User: How can a small helical binder cover a surface where exposed aromatic and aliphatic side chains lie beside lysines and arginines? The target is a bacterial DUF4442 domain-containing protein.

Target: MFSKITKLTWMIRLFGLTKVAMIAYCRPSVILLNESTLEIKIPLNRRTRNHIKSMYFGALSVGADITGGFLALPPIQKSKRKIVLVFKDFNAKFLKRAESDVHFICKDGKAVKDLVDLAIKTQERQNYKLNIIATTPKISDDIVAEFELTLSIKDYTNR

Starting binder: EDEEDEELLALLMEAIEELIERIRRLEEDGDDEEAIEDLKEMLAEVIEFAKEFMEYLKKKREEEQ

Predicted structure:
Amino acid sequence: MFSKITKLTWMIRLFGLTKVAMIAYCRPSVILLNESTLEIKIPLNRRTRNHIKSMYFGALSVGADITGGFLALPPIQKSKRKIVLVFKDFNAKFLKRAESDVHFICKDGKAVKDLVDLAIKTQERQNYKLNIIATTPKISDDIVAEFELTLSIKDYTNR
Amino acid sequence: EDEEDEELLALLMEAIEELIERIRRLEEDGDDEEAIEDLKEMLAEVIEFAKEFMEYLKKKREEEQ
Repeated sequence: MFSKITKLTWMIRLFGLTKVAMIAYCRPSVILLNESTLEIKIPLNRRTRNHIKSMYFGALSVGADITGGFLALPPIQKSKRKIVLVFKDFNAKFLKRAESDVHFICKDGKAVKDLVDLAIKTQERQNYKLNIIATTPKISDDIVAEFELTLSIKDYTNR
Repeated sequence: EDEEDEELLALLMEAIEELIERIRRLEEDGDDEEAIEDLKEMLAEVIEFAKEFMEYLKKKREEEQ
């Protein structure tokens, strides 16, 4: 009834509604969640499109941001630690117009789990560059955008 | 899992309160009808989710007995 996919979808949406309105405005949906991979869809509609009816690069940026960030949520929750996450940098290449719903895929889940473990062990800030691709599966398998985001985390449990 | 459900429930309650308050303020100000419509649509989705989630929690409690 209530899959991990549904729970994470609503966690992201409710986080948006309470903390980051731009995330809520994009109405994201989790498509796939496992140990290595998070896939999130942002629909192309009135809220997310630009003046030429493709997805606005701001909405693409939101999709990349939440895919990288929420990939870390399960290991952080399991750790029961107060881990704070930010992105140090954000790089994007826009390769093709995103002319339908966009799927963002990050396969760095094992590296992120290891990063969380390392942050706890060392009690020092840990950084990892995530790779995220965006596709429009209703049109083709072509990559429409590529993102590199440096995830930066630190364990503040004992502060 | 129970901690995950508790966190989700807390966020759900916070979101409902926030949406109701934002709609109330916009209606008092006589503000943009499109903004009010967007918020009401969001609230409707949250309420529908809340009904399904509460049903899920009830069933989960019954199965643990």

Model: It has to bury the greasy side chains while leaving the charges solvated or paired. This binder approaches with two helices. All structures and outcomes here come from a prediction model, and real binding may differ.

User: Taking the best binder so far as the parent sequence at each step, what does Glu7→Asp/Phe53→Met do?

Model: It ranks worse, with no reliable placement on the target. Glu7 in the parent touches target Met11 and hydrogen-bonds to Gln77, while Phe53 meets target Phe2. Shorter reach or the missing ring could be responsible.

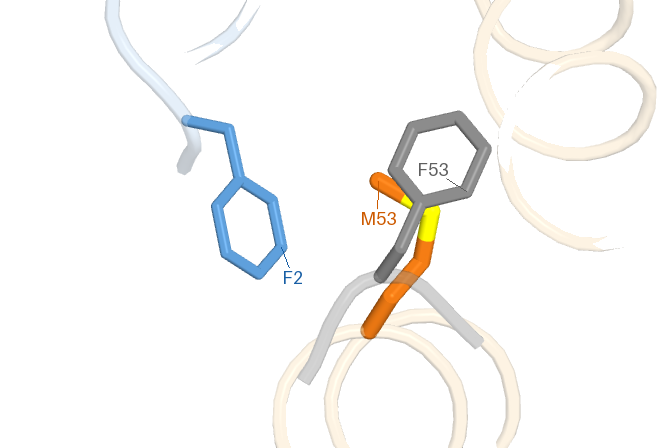
Phe53→Met near target Phe2, with the old side chain gray, the new one orange and target residues blue. The close-ups each come from a single predicted structure, whose polar contacts are dashed; some don't hold up in repeat predictions, and the text doesn't count them.

User: And Leu8→Gln/Val46→Ile?

Model: Predicted affinity is far lower, and the binding mode is uncertain. Leu8 normally lies against target Lys7, Trp10 and Met11, and Val46 against Leu14. A polar amide may suit that greasy patch poorly, or isoleucine may crowd it.

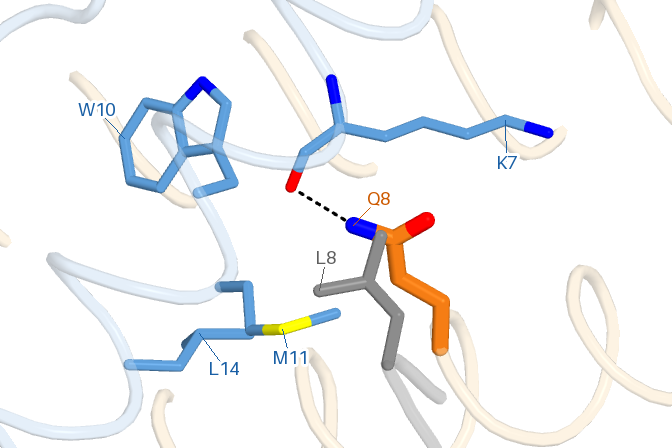
Leu8→Gln with target Lys7, Trp10, Met11 and Leu14.

User: What about Glu7→Lys/Leu11→Met/Glu52→Lys?

Model: The ranking hardly moves. The binder's new methionine preserves leucine's contacts with target Met11 and Leu14. The lysines only graze target Gln77 and Phe2, suggesting that the glutamates' closer contacts are dispensable.

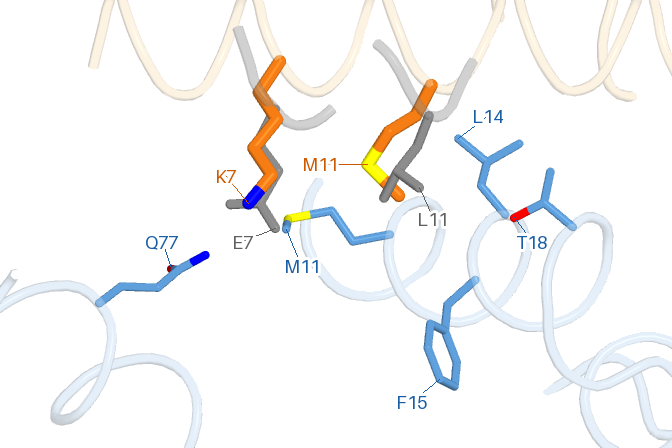
Leu11→Met and Glu7→Lys with target Met11, Leu14, Thr18 and Gln77.

User: Phe53→Arg alone?

Model: It is much less likely to bind, by the model, which finds no dependable pose. A charged group replaces the ring beside target Phe2, so this spot probably wants a nonpolar partner.

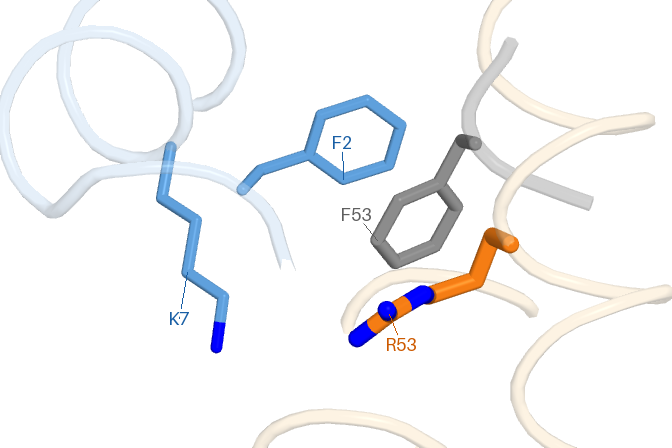
Phe53→Arg near target Phe2 and Lys7.

User: How does Glu45→Ala/Val46→Ile fare?

Model: It underperforms in silico. Ile46 extends valine's contact with target Leu14 to Trp10 and Leu17, but Ala45 gives up the salt bridge to target Arg27. Bridges to target Lys80 and Arg47 also vanish, perhaps outweighing the extra packing.

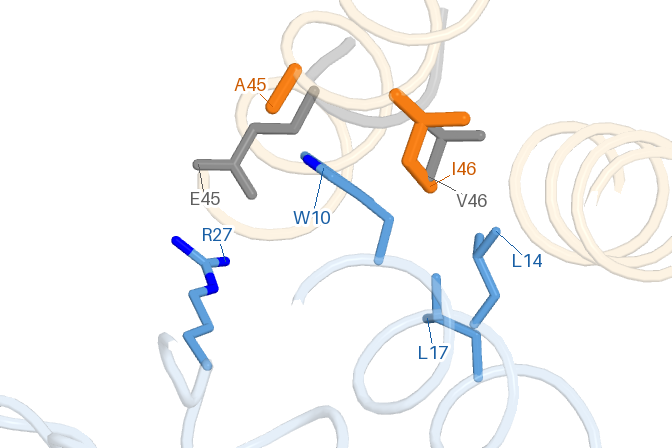
Val46→Ile and Glu45→Ala with target Trp10, Leu14, Leu17 and Arg27.

User: Glu1→Arg/Phe49→Tyr?

Model: This ranks worse and cannot be placed confidently. In the parent, Glu1 just brushes target Lys7, while Phe49 rests against target Phe2 and Trp10. Burying a hydroxyl there may be costly, though arginine could also repel Lys7.

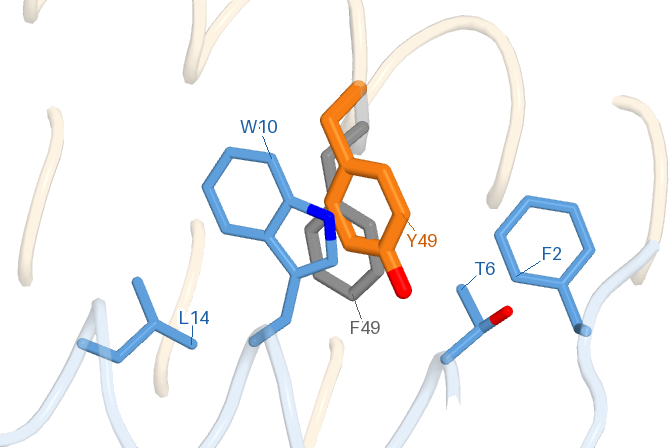
Phe49→Tyr with target Phe2, Trp10 and Leu14.

User: What happens with Met42→Asp?

Model: Predicted affinity is higher, making this the parent sequence. Methionine's contact with target Tyr25 gives way to an aspartate that touches Leu17 and forms a salt bridge with Arg47. Binder Asp38 now engages that arginine too. This part of the second helix apparently benefits from negative charge.

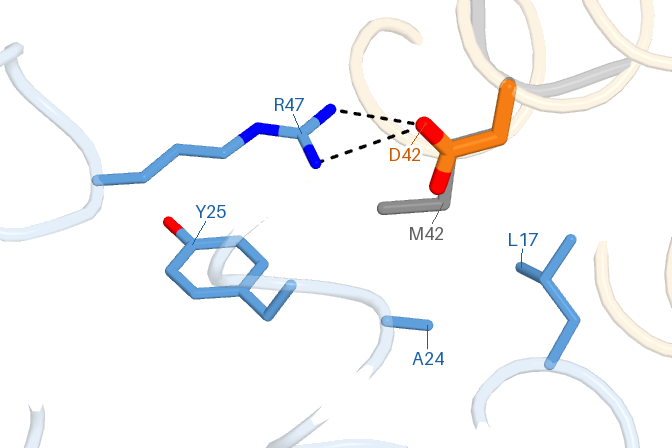
Met42→Asp with target Leu17, Tyr25 and Arg47.

User: Leu12→Ala/Glu34→Asp/Glu52→Lys?

Model: The trio outperforms in silico and is carried forward. Ala12 still touches target Leu14, Lys52 still touches target Phe2, and residue 34 has no steady partner before or after. Binder Glu41 actually loses its salt bridges, so the contacts leave the gain unexplained.

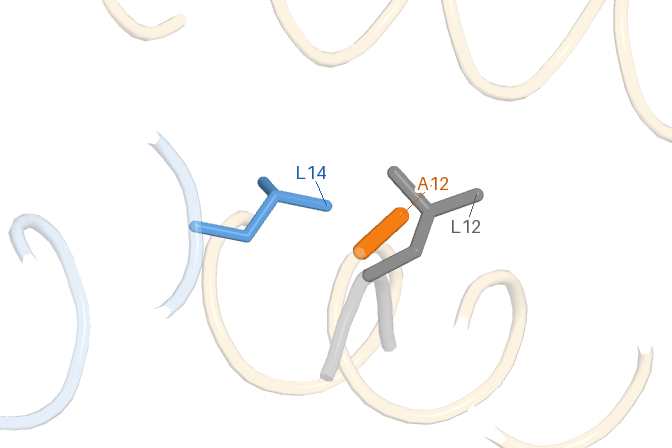
Leu12→Ala beside target Leu14.

User: And Glu18→Ile/Val46→Thr?

Model: This ranks better, and both mutations stay. Ile18 reaches target Thr18, where glutamate made no lasting contact. Thr46 only skims target Trp10, Leu14 and Leu17, while binder Leu8 gains contact with Leu14. Added nonpolar contact along the first helix may help, though neither mutation is isolated.

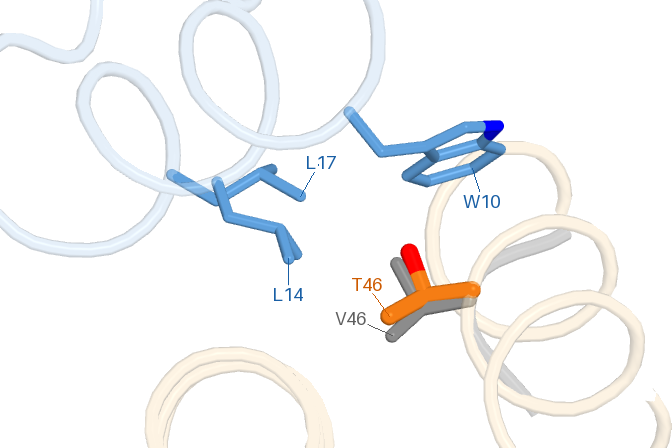
Val46→Thr with target Trp10, Leu14 and Leu17.

User: What does Asp38→Ser/Phe49→Val do?

Model: It is expected to be a much weaker binder. Asp38 pairs with target Arg46 and Arg47 and hydrogen-bonds to Tyr25, whereas serine keeps only a hydrogen bond to Arg47. Val49 retains target Trp10 but loses Phe2. Either loss could matter.

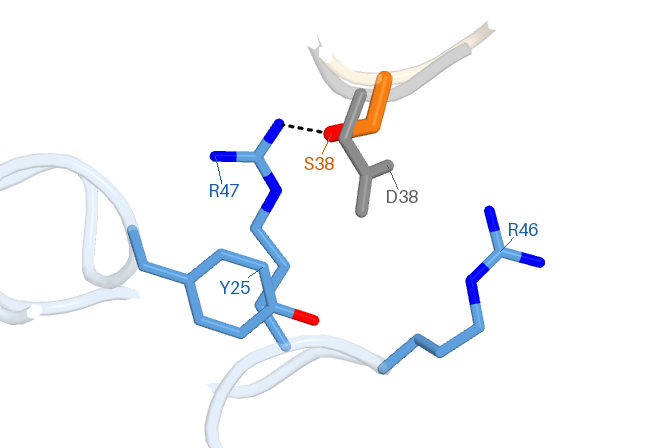
Asp38→Ser with target Tyr25, Arg46 and Arg47.

User: Ala12→Leu/Thr46→Val?

Model: Restoring these starting residues ranks far worse. Their own contacts look unchanged, with residue 12 on target Leu14 and residue 46 at the fringe. However, binder Leu8 shifts from target Leu14 to Trp10, so the helices may sit differently. At least one of Ala12 and Thr46 seems to matter.

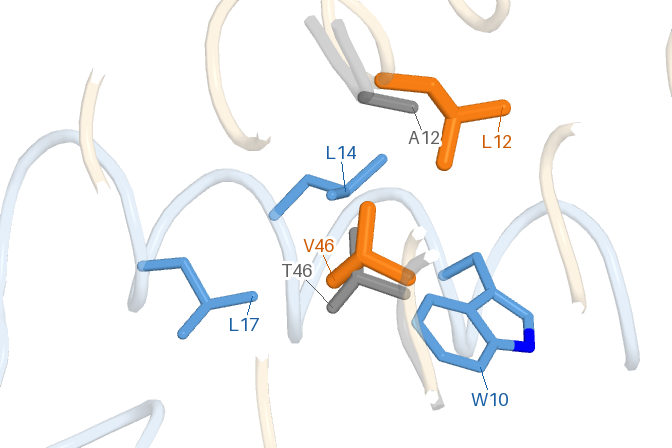
Thr46→Val and Ala12→Leu with target Trp10, Leu14 and Leu17.

User: How about Ile20→Lys/Ala35→Glu?

Model: By the model, it is more likely to bind, and it becomes the parent sequence. Residue 20 stays off the interface, but Glu35 forms salt bridges with target Arg46 and Arg47, which alanine could not. Binder Asp42 also gains contact with target Arg27. Charge pairing is the plausible cause, though Lys20 may contribute.

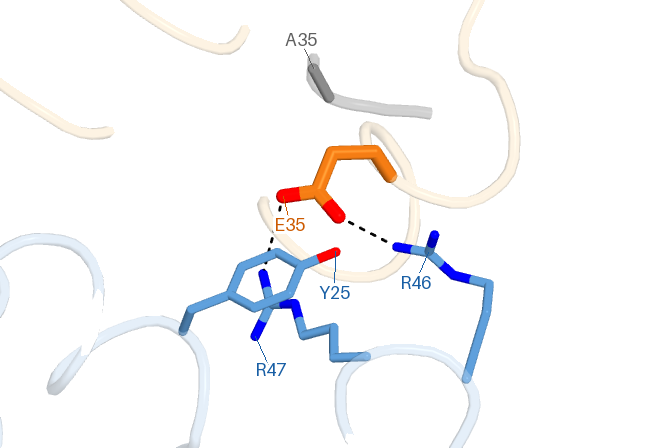
Ala35→Glu with target Tyr25, Arg46 and Arg47.

User: Glu35→Tyr/Glu45→Gln/Lys52→Ala?

Model: Predicted affinity is about the same. Tyr35 trades the arginine pairings for contact with target Tyr25, and Ala52 still meets target Phe2. Gln45 loses the bridge to target Arg27, but binder Glu41 takes it up, which may compensate.

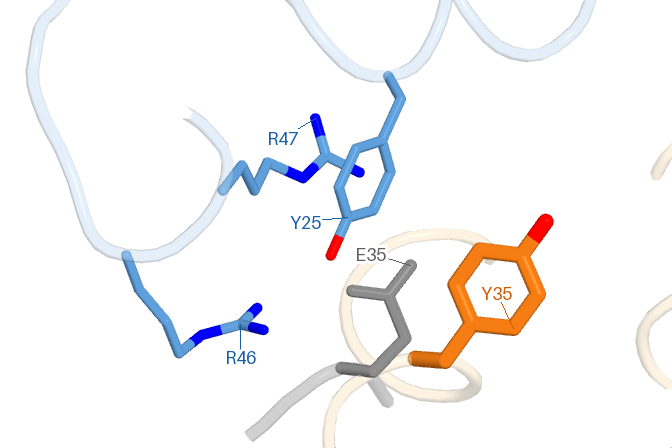
Glu35→Tyr with target Tyr25, Arg46 and Arg47.

User: And Leu11→Lys/Phe53→Asn?

Model: The pair underperforms in silico. Leu11 covers target Met11, Leu14 and Thr18; lysine keeps only Leu14 and brings positive charge near target Lys19. Asn53 still touches target Phe2, but binder Tyr56 no longer does. Both mutations put polar groups against greasy surface, a likely penalty.

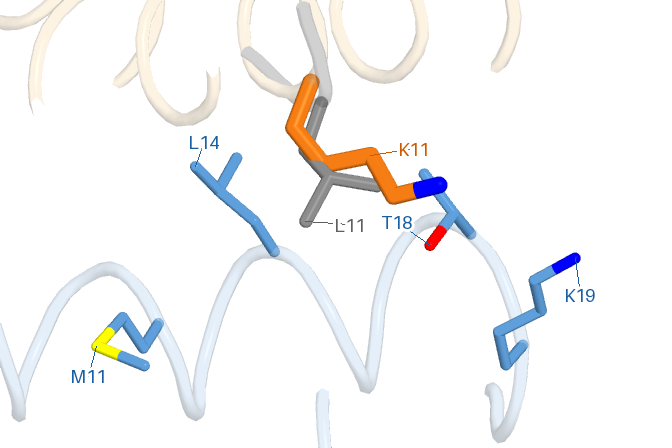
Leu11→Lys with target Met11, Leu14, Thr18 and Lys19.

User: Asp38→Glu/Phe49→Leu?

Model: Predicted affinity is far lower. Glu38 keeps target Arg46 and Arg47, and Leu49 keeps target Phe2 and Trp10, yet binder Glu35 loses its salt bridges. The longer acid may displace its neighbor, or leucine may fit less snugly than a flat ring.

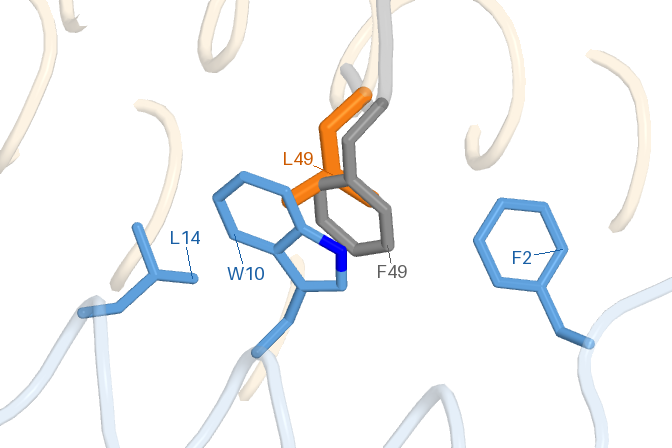
Phe49→Leu with target Phe2, Trp10 and Leu14.

User: What about Ala15→Met/Phe49→Leu?

Model: It ranks far worse, without a trustworthy pose. Ala15 sits against target Leu17 in the parent, where methionine may not fit. Leu49 recurs from the previous step, casting further suspicion on removing the ring beside target Phe2 and Trp10.

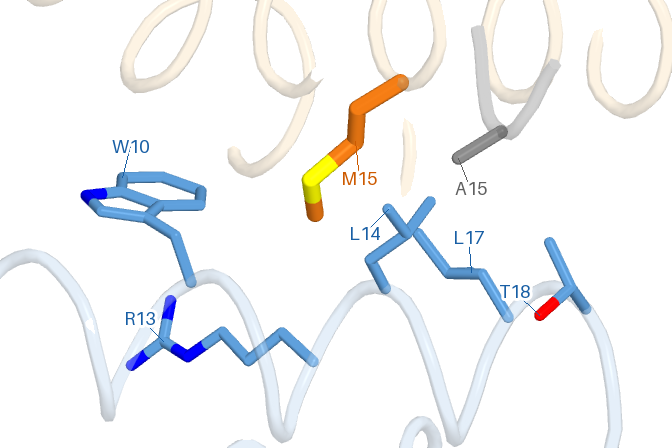
Ala15→Met with target Trp10, Leu14, Leu17 and Thr18.

User: Ile18→Leu/Glu35→Pro?

Model: A weaker binder is expected. Leu18 maintains contact with target Thr18, but Pro35 abandons Arg46 and Arg47. Tyrosine's tolerance at binder position 35 suggests more than lost charge: proline may disturb the second helix.

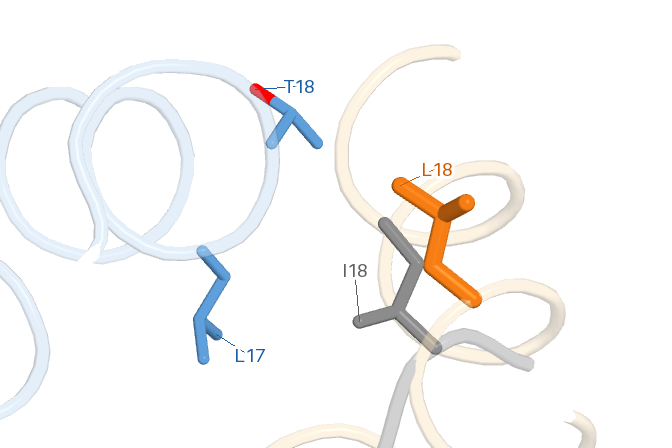
Ile18→Leu with target Leu17 and Thr18.

User: And Leu8→Met/Glu45→Asp?

Model: It ranks level with the parent sequence, which is retained. Met8 keeps target Lys7, Met11 and Leu14 and adds Trp10, while Asp45 still pairs with target Arg27. Each mutation preserves its position's chemistry.

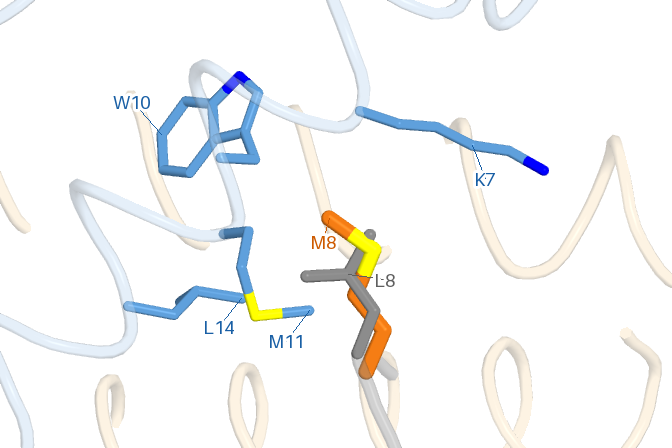
Leu8→Met with target Lys7, Trp10, Met11 and Leu14.

User: Which design is best overall?

Model: The one carrying Leu12→Ala/Glu18→Ile/Ile20→Lys/Glu34→Asp/Ala35→Glu/Met42→Asp/Val46→Thr/Glu52→Lys. It ranks far better than the start, with a confidently predicted interface.

Final binder: EDEEDEELLALAMEAIEILKERIRRLEEDGDDEDEIEDLKEDLAETIEFAKKFMEYLKKKREEEQ

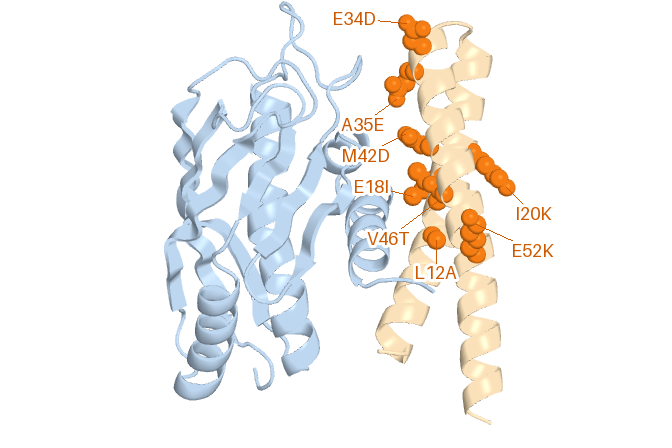
The final complex, with the target pale blue, the binder pale orange and side chains that differ from the start as orange spheres.

User: What does this target want from a binder?

Model: The predictions favor nonpolar coverage alongside an acidic cluster. On the first helix, that means leucine or methionine at binder positions 8 and 11 over target Met11 and Leu14, small residues at 12 and 15, and Ile18 against target Thr18. On the second, they favor Phe49 and Phe53 against target Phe2, with Phe49 and Thr46 beside Trp10. Binder Asp38 and Asp42, supported by the more replaceable Glu35 and Glu45, meet target Arg27, Arg46 and Arg47. Position 52 is permissive.

The predictions disfavor polar or charged residues at binder positions 8, 11 and 53, extra bulk at 12 and 15, proline at 35, and replacing Asp38 or Phe49. Most of this is inferred from combined mutations; only the gain from Asp42 and the penalty for Arg53 are seen in isolation.